# A nanobody at the strand and loop surface of YqfC

The starting design is a 121-residue nanobody that sits against strands and loops of the Bacillota sporulation protein YqfC. All structures and binding effects here are computed, and none has been tested experimentally.

Target sequence: MDLRRGVSEALDLPKEIMLDLPLISLMGREEITIENHKGILTYGEESIRIGTKAGTLCIRGEDLGLKQLTTDVLVITGKVVALEFLT

Starting nanobody: QVQLVESGGGLVQAGGSLRLSCAASGFTSGYSIYHWYRQAPGKEREWVAAIDSINGVAHYADSVKGRFTISRDNAKNTVYLQMNSLKPEDTAVYYCNVLAQLSDTDVRRYWGQGTQVTVSA

Modelled complex:
């Protein structure tokens, strides 16, 4: 869901806010791409916690690893079991 | 190859301060994330703090928020952990860790050997 184009009445959302929202893409249960991440808090083979504007995202799984890590993009591989936003 | 060397540990009285350093070498990637972990005797290793190499976004474990500050000096390729208001419970071996992109499809995690911090009552 992307409300950037749908909010047109009073004010456009600031570009910084719209660009900060995490965009999460899941390819089966084998690969997760997270765009607009705010870094990784913890990293292990069974769980990875990622900072985002929408809160801390926890990826749980088995044999988790990182395929890509840039300022904008984070690609996680492995057997994905769950995604949840913590608190 | 990638090496992380921690320093700055030592013996300090409760309420005191120490600054740990983690000097990194041996890689040329632009983006990386540094972590501090610690391990007290008989306990599992626990995460303490994280900072990324470009934006300087920092995260902290609840047990150290407000007392510890992670920072970086990109010119020296060094990450610091400023530890204030130290408690005996902060006694541990502190480890630096980095997640670094070595190539387009190769991200690796590297650990330092650790530095001892001992906080006496």
């Amino acid at each position: 869901m992307d409300l950037r184009r749908g909010v047109s009445e009073a004010l456009d959302l600031p570009k910084e806010i719209m660009l900060d929202l995490p965009l999460i893409s899941l390819m089966g249960r084998e690969e997760i791409t997270i765009e607009n991440h705010k870094g990784i808090l913890t990293y292990g083979e069974e769980s990875i916690r990622i900072g985002t504007k929408a809160g801390t995202l926890c990826i749980r799984g088995e044999d988790l690893g990182l395929k890509q890590l840039t300022t904008d993009v984070l690609v996680i591989t492995g057997k994905v079991v769950a995604l949840e936003f913590l608190t | 190859q990638v090496q992380l060397v921690e320093s700055g540990g030592g013996l300090v009285q409760a309420g005191g301060s120490l600054r740990l350093s983690c000097a990194a070498s041996g890689f040329t990637s632009g983006y990386s994330i540094y972590h501090w972990y610690r391990q007290a005797p008989g306990k599992e290793r626990e995460w303490v703090a994280a900072i990324d190499s470009i934006n300087g976004v920092a995260h902290y474990a609840d047990s150290v928020k407000g007392r510890f500050t992670i920072s970086r000096d990109n010119a020296k390729n060094t990450v610091y952990l400023q530890m204030n208001s130290l408690k005996p419970e902060d006694t541990a071996v502190y480890y630096c860790n980095v997640l670094a992109q070595l190539s387009d499809t190769d991200v690796r995690r590297y650990w330092g050997q650790g530095t001892q911090v001992t906080v006496s009552a």

Numbering runs sequentially along each chain rather than following an antibody scheme.

In CDR1, binder Y31 rests against target H37, L69, T70 and T71, while binder I33 covers target G39, I40 and L69. Binder H35, framework W47 and CDR2 H59 hydrogen-bond to the target backbone at K38, I40 and L41. CDR3 lies across target I40, Y43, L66, Q68 and L69. Each design is made from, and compared with, the best one so far, which I call the parent.

## The target loops and the surface around Y43

Once N to G at position 55 is in the sequence, predicted affinity is far lower. This CDR2 asparagine only grazes target T71, yet the variant cannot be placed reliably. So small a contact hardly explains the loss; glycine may loosen the loop.

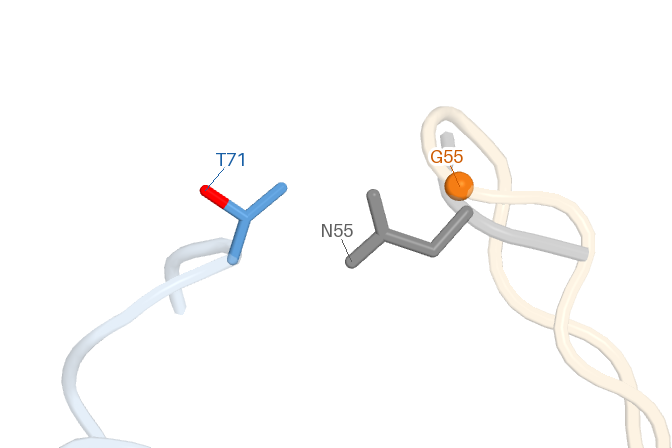
N to G at position 55 near target T71, with the old side chain gray, the new one orange and target residues blue. Only one of the repeated predictions is pictured each time, with dashes for its possible hydrogen bonds; the text goes by what most predictions agree on, which may be fewer bonds.

When I to Y at position 33 is introduced, modeled binding weakens. The isoleucine fits against target G39, I40 and L69, whereas tyrosine yields no dependable pose. A long, polar-tipped ring probably suits this spot less than a compact aliphatic group.

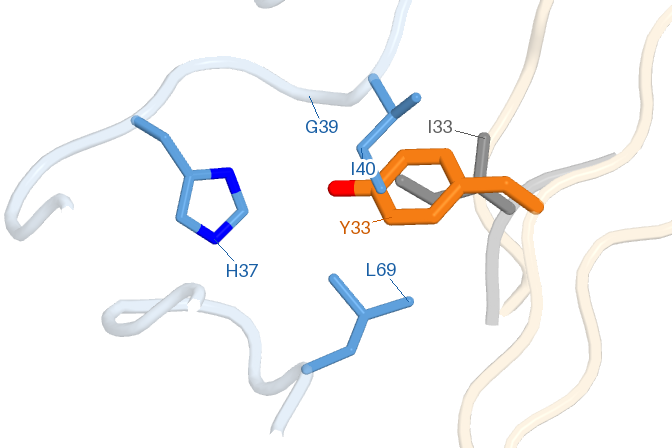
I to Y at position 33, with target H37, G39, I40 and L69.

Next come A to K at position 50 and T to Q at position 105, which together hurt predicted binding badly. In the parent, A50 in CDR2 brushes target I40 and L41, and T105 in CDR3 brushes target K67. The variant's placement is uncertain. Lysine beside hydrophobic residues is a plausible problem, but the substitutions are not separated.

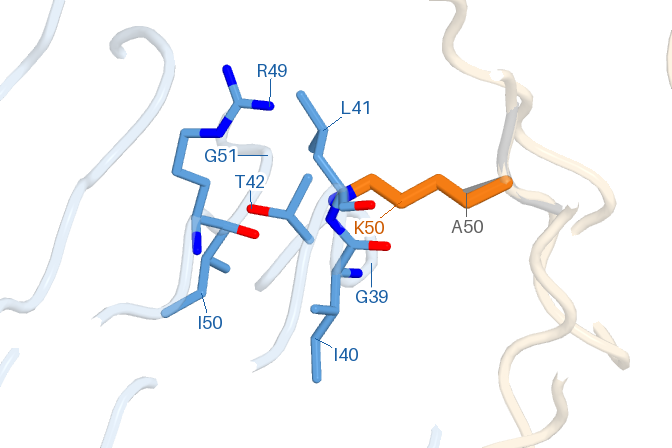
A to K at position 50, overlaid on the parent's pose, with target G39 to T42 and R49 to G51.

For I to V at position 54, A to L at position 100 and R to S at position 109, the computed result is a gain. Valine touches target T71 more lightly than isoleucine, and position 100 makes no steady contact either way. Where arginine hydrogen-bonds to the backbone of target Y43, serine also forms a hydrogen bond with that residue and stays against it.

Elsewhere, binder V107 gains a backbone-to-backbone hydrogen bond with target L66, while binder Q101 loses its packing against target L69. CDR3 seems to settle differently, though no single substitution can be credited. All three carry forward.

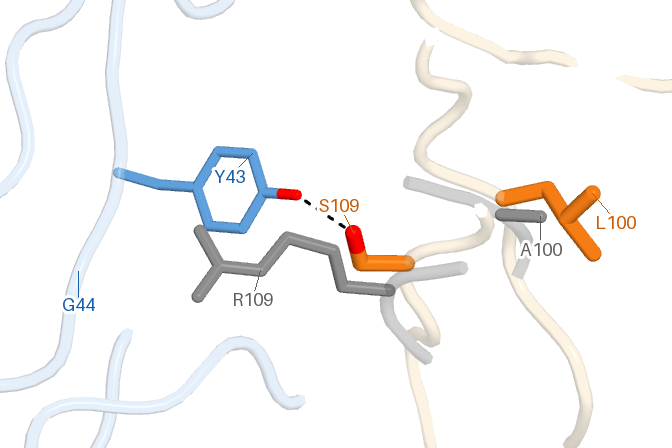
R to S at position 109 and A to L at position 100, with target Y43 and G44.

## CDR2 beside target K38

In CDR2, V to Q at position 57 greatly weakens predicted binding. The parent's valine just reaches target K38, and glutamine leaves the complex without a trustworthy pose. That light contact alone does not account for the drop.

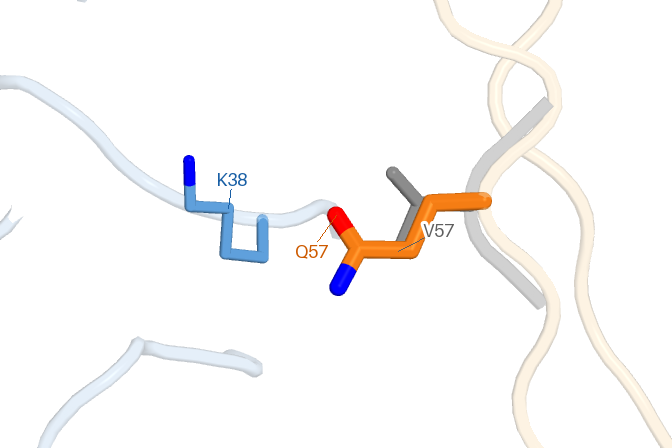
V to Q at position 57, overlaid on the parent's pose, with target K38.

Modeling suggests that, with V to Y at position 57, the binder gains affinity. A glancing contact with target K38 becomes fuller packing. An aromatic face can lie along a lysine's methylene chain and interact with its charge, which may explain the benefit. This design becomes the parent.

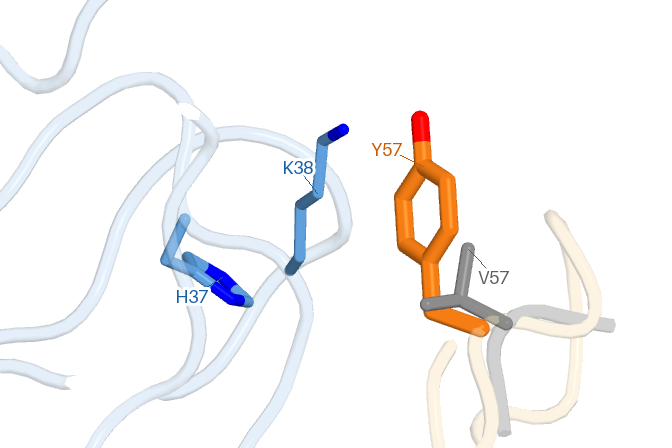
V to Y at position 57, with target H37 and K38.

## CDR1 and CDR3 across the middle of the site

With Y to F at position 31, N to L at position 97 and T to D at position 105 in place, expected affinity is much lower. In the parent, Y31 spans its loop contacts, N97 in CDR3 hydrogen-bonds to target Y43, and T105 leans on target K67. The variant has no reliable pose. Leucine cannot make asparagine's side-chain hydrogen bonds, but any of the substitutions could be responsible.

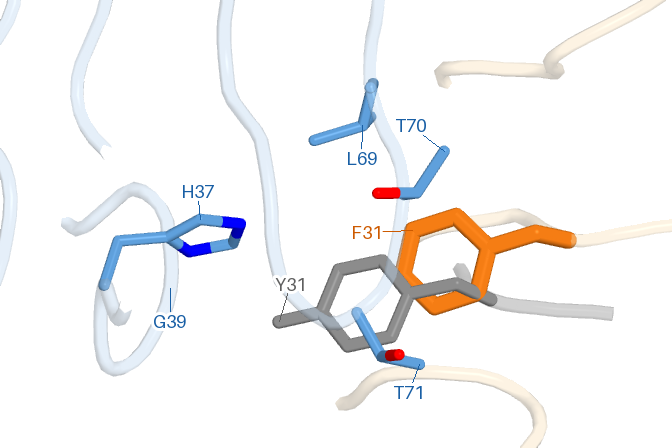
Y to F at position 31, with target H37, G39 and L69 to T71.

When Q to R at position 101 enters the parent, predicted binding is severely weakened. This CDR3 glutamine hydrogen-bonds to the backbone of target K67 and L69 and lies against Q68. With arginine, the placement is doubtful. An amide both donates and accepts hydrogen bonds, whereas the longer arginine side chain only donates, so it probably cannot reproduce the arrangement.

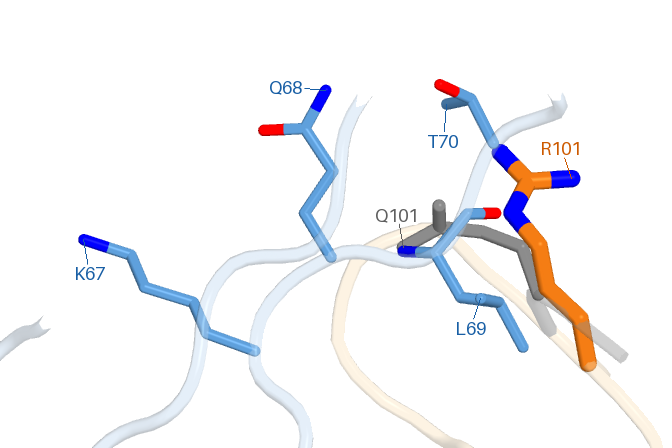
Q to R at position 101, with target K67 to T70.

The pairing of Y to R at position 31 and H to L at position 35 hurts modeled binding greatly, leaving no credible pose. It removes both the ring against the target loops and the histidine that bonds to the backbone of target I40 and L41 and touches Y43. Either loss could matter.

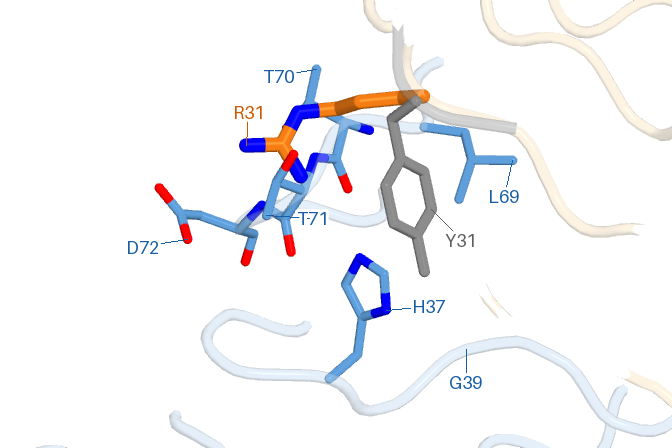
Y to R at position 31, overlaid on the parent's pose, with target H37, G39 and L69 to D72.

For V to I at position 54, N to F at position 97 and L to Y at position 99, the prediction is a large loss. Position 54, which skims target T71, merely regains its starting residue. The others put rings where N97 bonds to target Y43 and L99 nestles among target I40, Y43 and L66. Crowding may be why no convincing pose emerges.

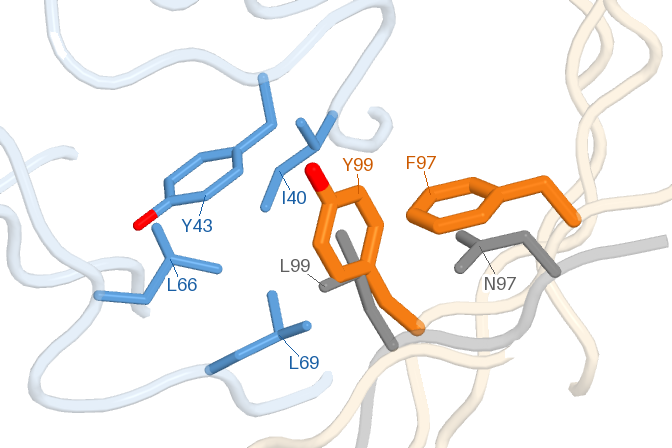
L to Y at position 99 and N to F at position 97, with target I40, Y43, L66 and L69.

Across CDR1 and CDR3, Y to N at position 31 with V to T at position 107 sharply weakens computed binding. The parent's Y31 and V107 both touch target L69, and V107 also meets target L66 and Q68. The variant cannot be placed with assurance, perhaps because both replacements offer less nonpolar surface.

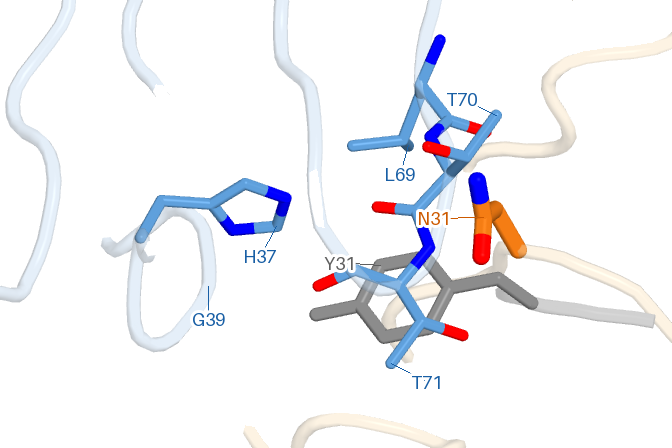
Y to N at position 31, overlaid on the parent's pose, with target H37, G39 and L69 to T71.

Modeling suggests that, upon Y to W at position 31, H to F at position 35 and L to P at position 99, the binder loses much affinity. Its pose becomes uncertain. Tryptophan adds bulk at the target loops, phenylalanine cannot make histidine's hydrogen bonds, and proline shortens the side chain facing target I40, Y43 and L66. Their effects cannot be untangled.

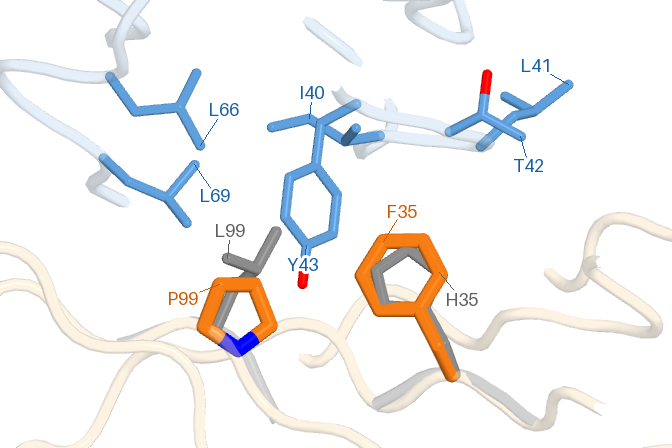
L to P at position 99 and H to F at position 35, overlaid on the parent's pose, with target I40 to Y43, L66 and L69.

Once Y to T at position 31, A to I at position 50 and L to M at position 99 are present, predicted affinity is far lower. The binder adopts a different pose. T31 leaves the tyrosine's site and grazes target L41 and T42, while M99 only skims target K38 to I40. Binder I50 takes over the patch of target I40, Y43 and L66 from L99, so covering that patch is apparently not enough.

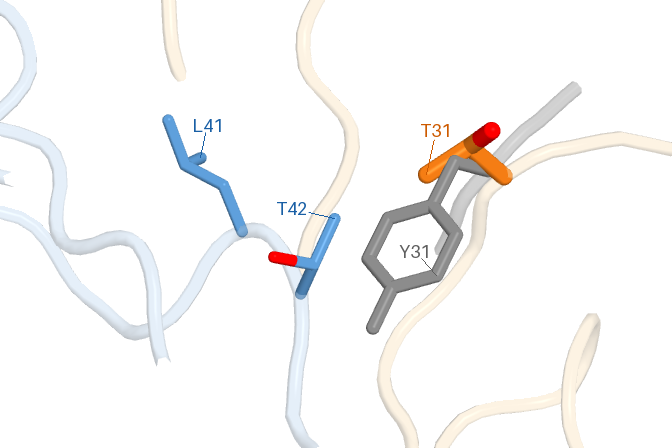
Y to T at position 31, with the parent overlaid on the variant's pose, near target L41 and T42.

When L to F at position 99 is introduced alone, modeled binding weakens. Phenylalanine keeps the contacts with target Y43 and L66 but loses I40. Both side chains are hydrophobic, so the branched shape of leucine probably fits better.

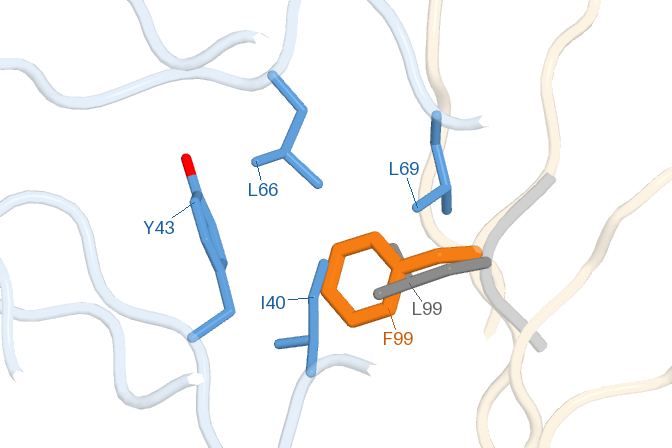
L to F at position 99, with target I40, Y43, L66 and L69.

## Loop positions in and around the interface

Together, G to S at position 30 and L to V at position 102 help predicted binding. Neither position, in CDR1 and CDR3 respectively, touches the target steadily before or after. However, binder D106 gains a backbone-to-backbone hydrogen bond with target K67. An indirect effect on loop shape is plausible, though it cannot be assigned to either substitution. Both carry forward.

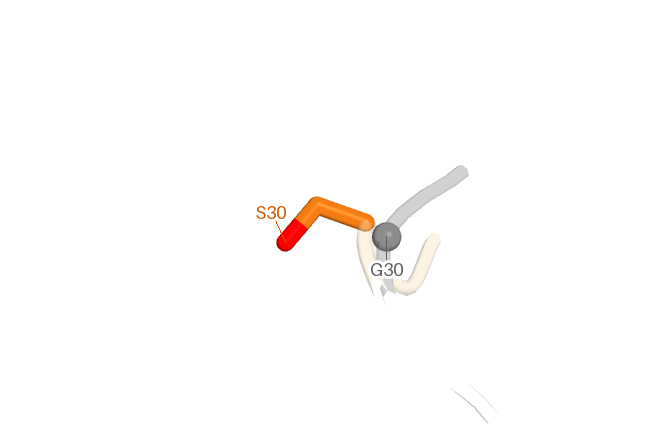
G to S at position 30, with no target residue close enough to be drawn.

For Y to F at position 57, the computed result is approximate parity. Phenylalanine lies against target K38 as tyrosine does, suggesting that the hydroxyl contributes little. The parent keeps its tyrosine.

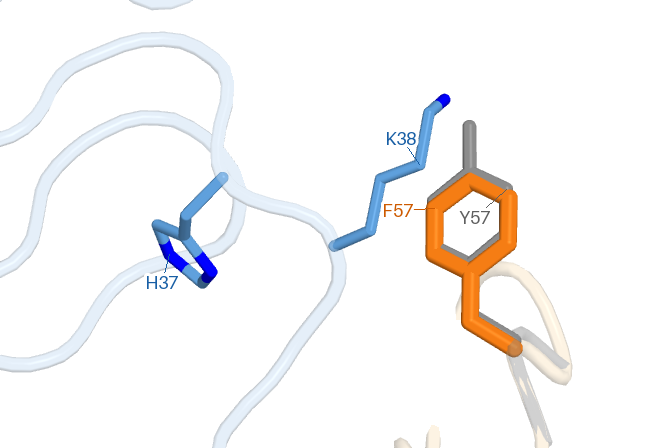
Y to F at position 57, with target H37 and K38.

In CDR1 and CDR3, Y to P at position 31 with D to Y at position 106 greatly weakens expected binding, and no dependable pose remains. Proline removes the ring against the target loops and constrains the backbone. D106 bonds to target K67 through its backbone, which tyrosine could in principle preserve, but its share of the loss is unknown.

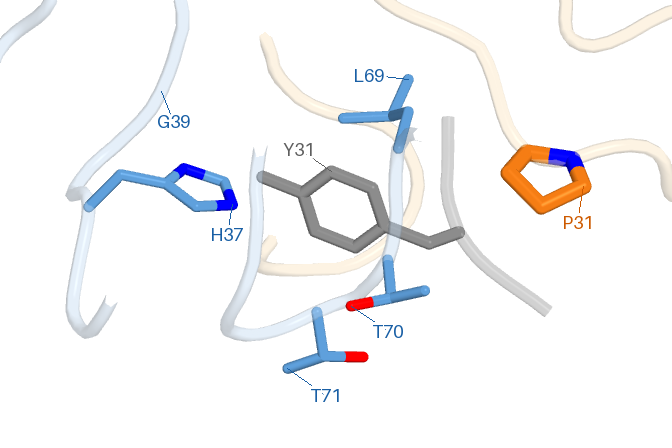
Y to P at position 31, with target H37, G39 and L69 to T71.

Modeling suggests that, with Y to R at position 31 and D to T at position 106, the binder loses much affinity. The parent's contacts with the target loops and K67 give way to an uncertain placement. Repeated losses cast suspicion on replacing Y31, although it is never changed alone.

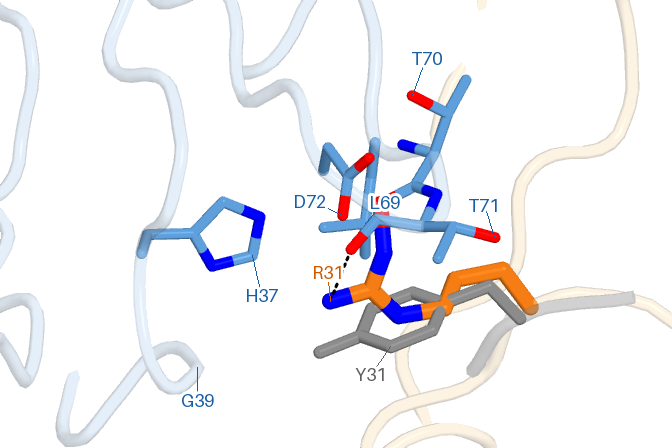
Y to R at position 31, with target H37, G39 and L69 to D72.

Once Y to S at position 57 is in the sequence, predicted affinity is lower. Serine still contacts target K38 but offers less surface. Alongside valine, glutamine and phenylalanine, this points to the aromatic ring as the useful feature.

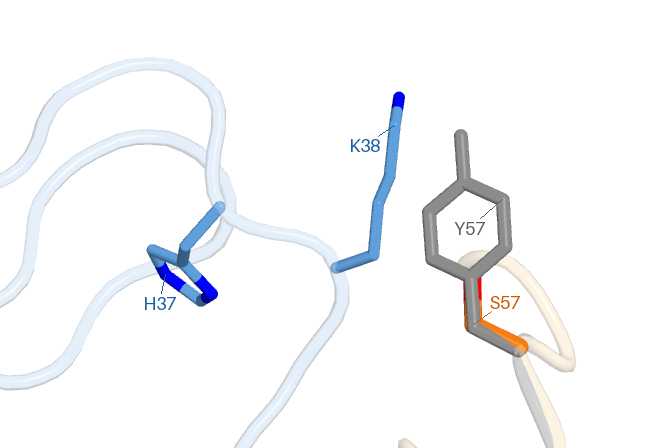
Y to S at position 57, with target H37 and K38.

## What the YqfC surface favors

The best design carries S30, V54, Y57, L100, V102 and S109. It is predicted to bind far better than the start, with moderate confidence in the modeled interface.

Final nanobody: QVQLVESGGGLVQAGGSLRLSCAASGFTSSYSIYHWYRQAPGKEREWVAAIDSVNGYAHYADSVKGRFTISRDNAKNTVYLQMNSLKPEDTAVYYCNVLLQVSDTDVRSYWGQGTQVTVSA

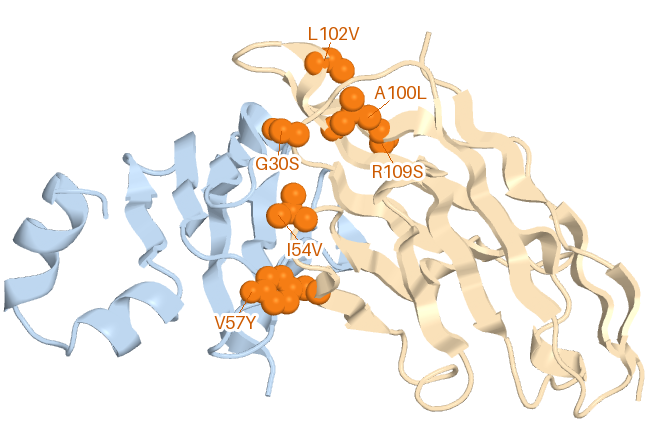
The final complex, with the target pale blue, the binder pale orange and side chains that differ from the start as orange spheres.

The predictions favor an aromatic ring at binder position 57 against target K38, and branched aliphatic side chains at 33 and 99 on the surface around target I40. They favor glutamine at 101 for the backbone of target K67 and L69, and keeping asparagine at 55.

The best model also uses binder Y31 against the target loops, H35, W47 and H59 to hydrogen-bond to the target backbone, and S109 at target Y43. Binder D106 and V107 pair through their backbones with target K67 and L66, and V107 adds nonpolar contact. These features look worth preserving, though none is tested in isolation.

The predictions argue against tyrosine at 33, glycine at 55, glutamine or serine at 57, phenylalanine at 99 and arginine at 101. Less directly, they discourage replacing Y31, removing the polar groups at 35 and 97, or enlarging A50.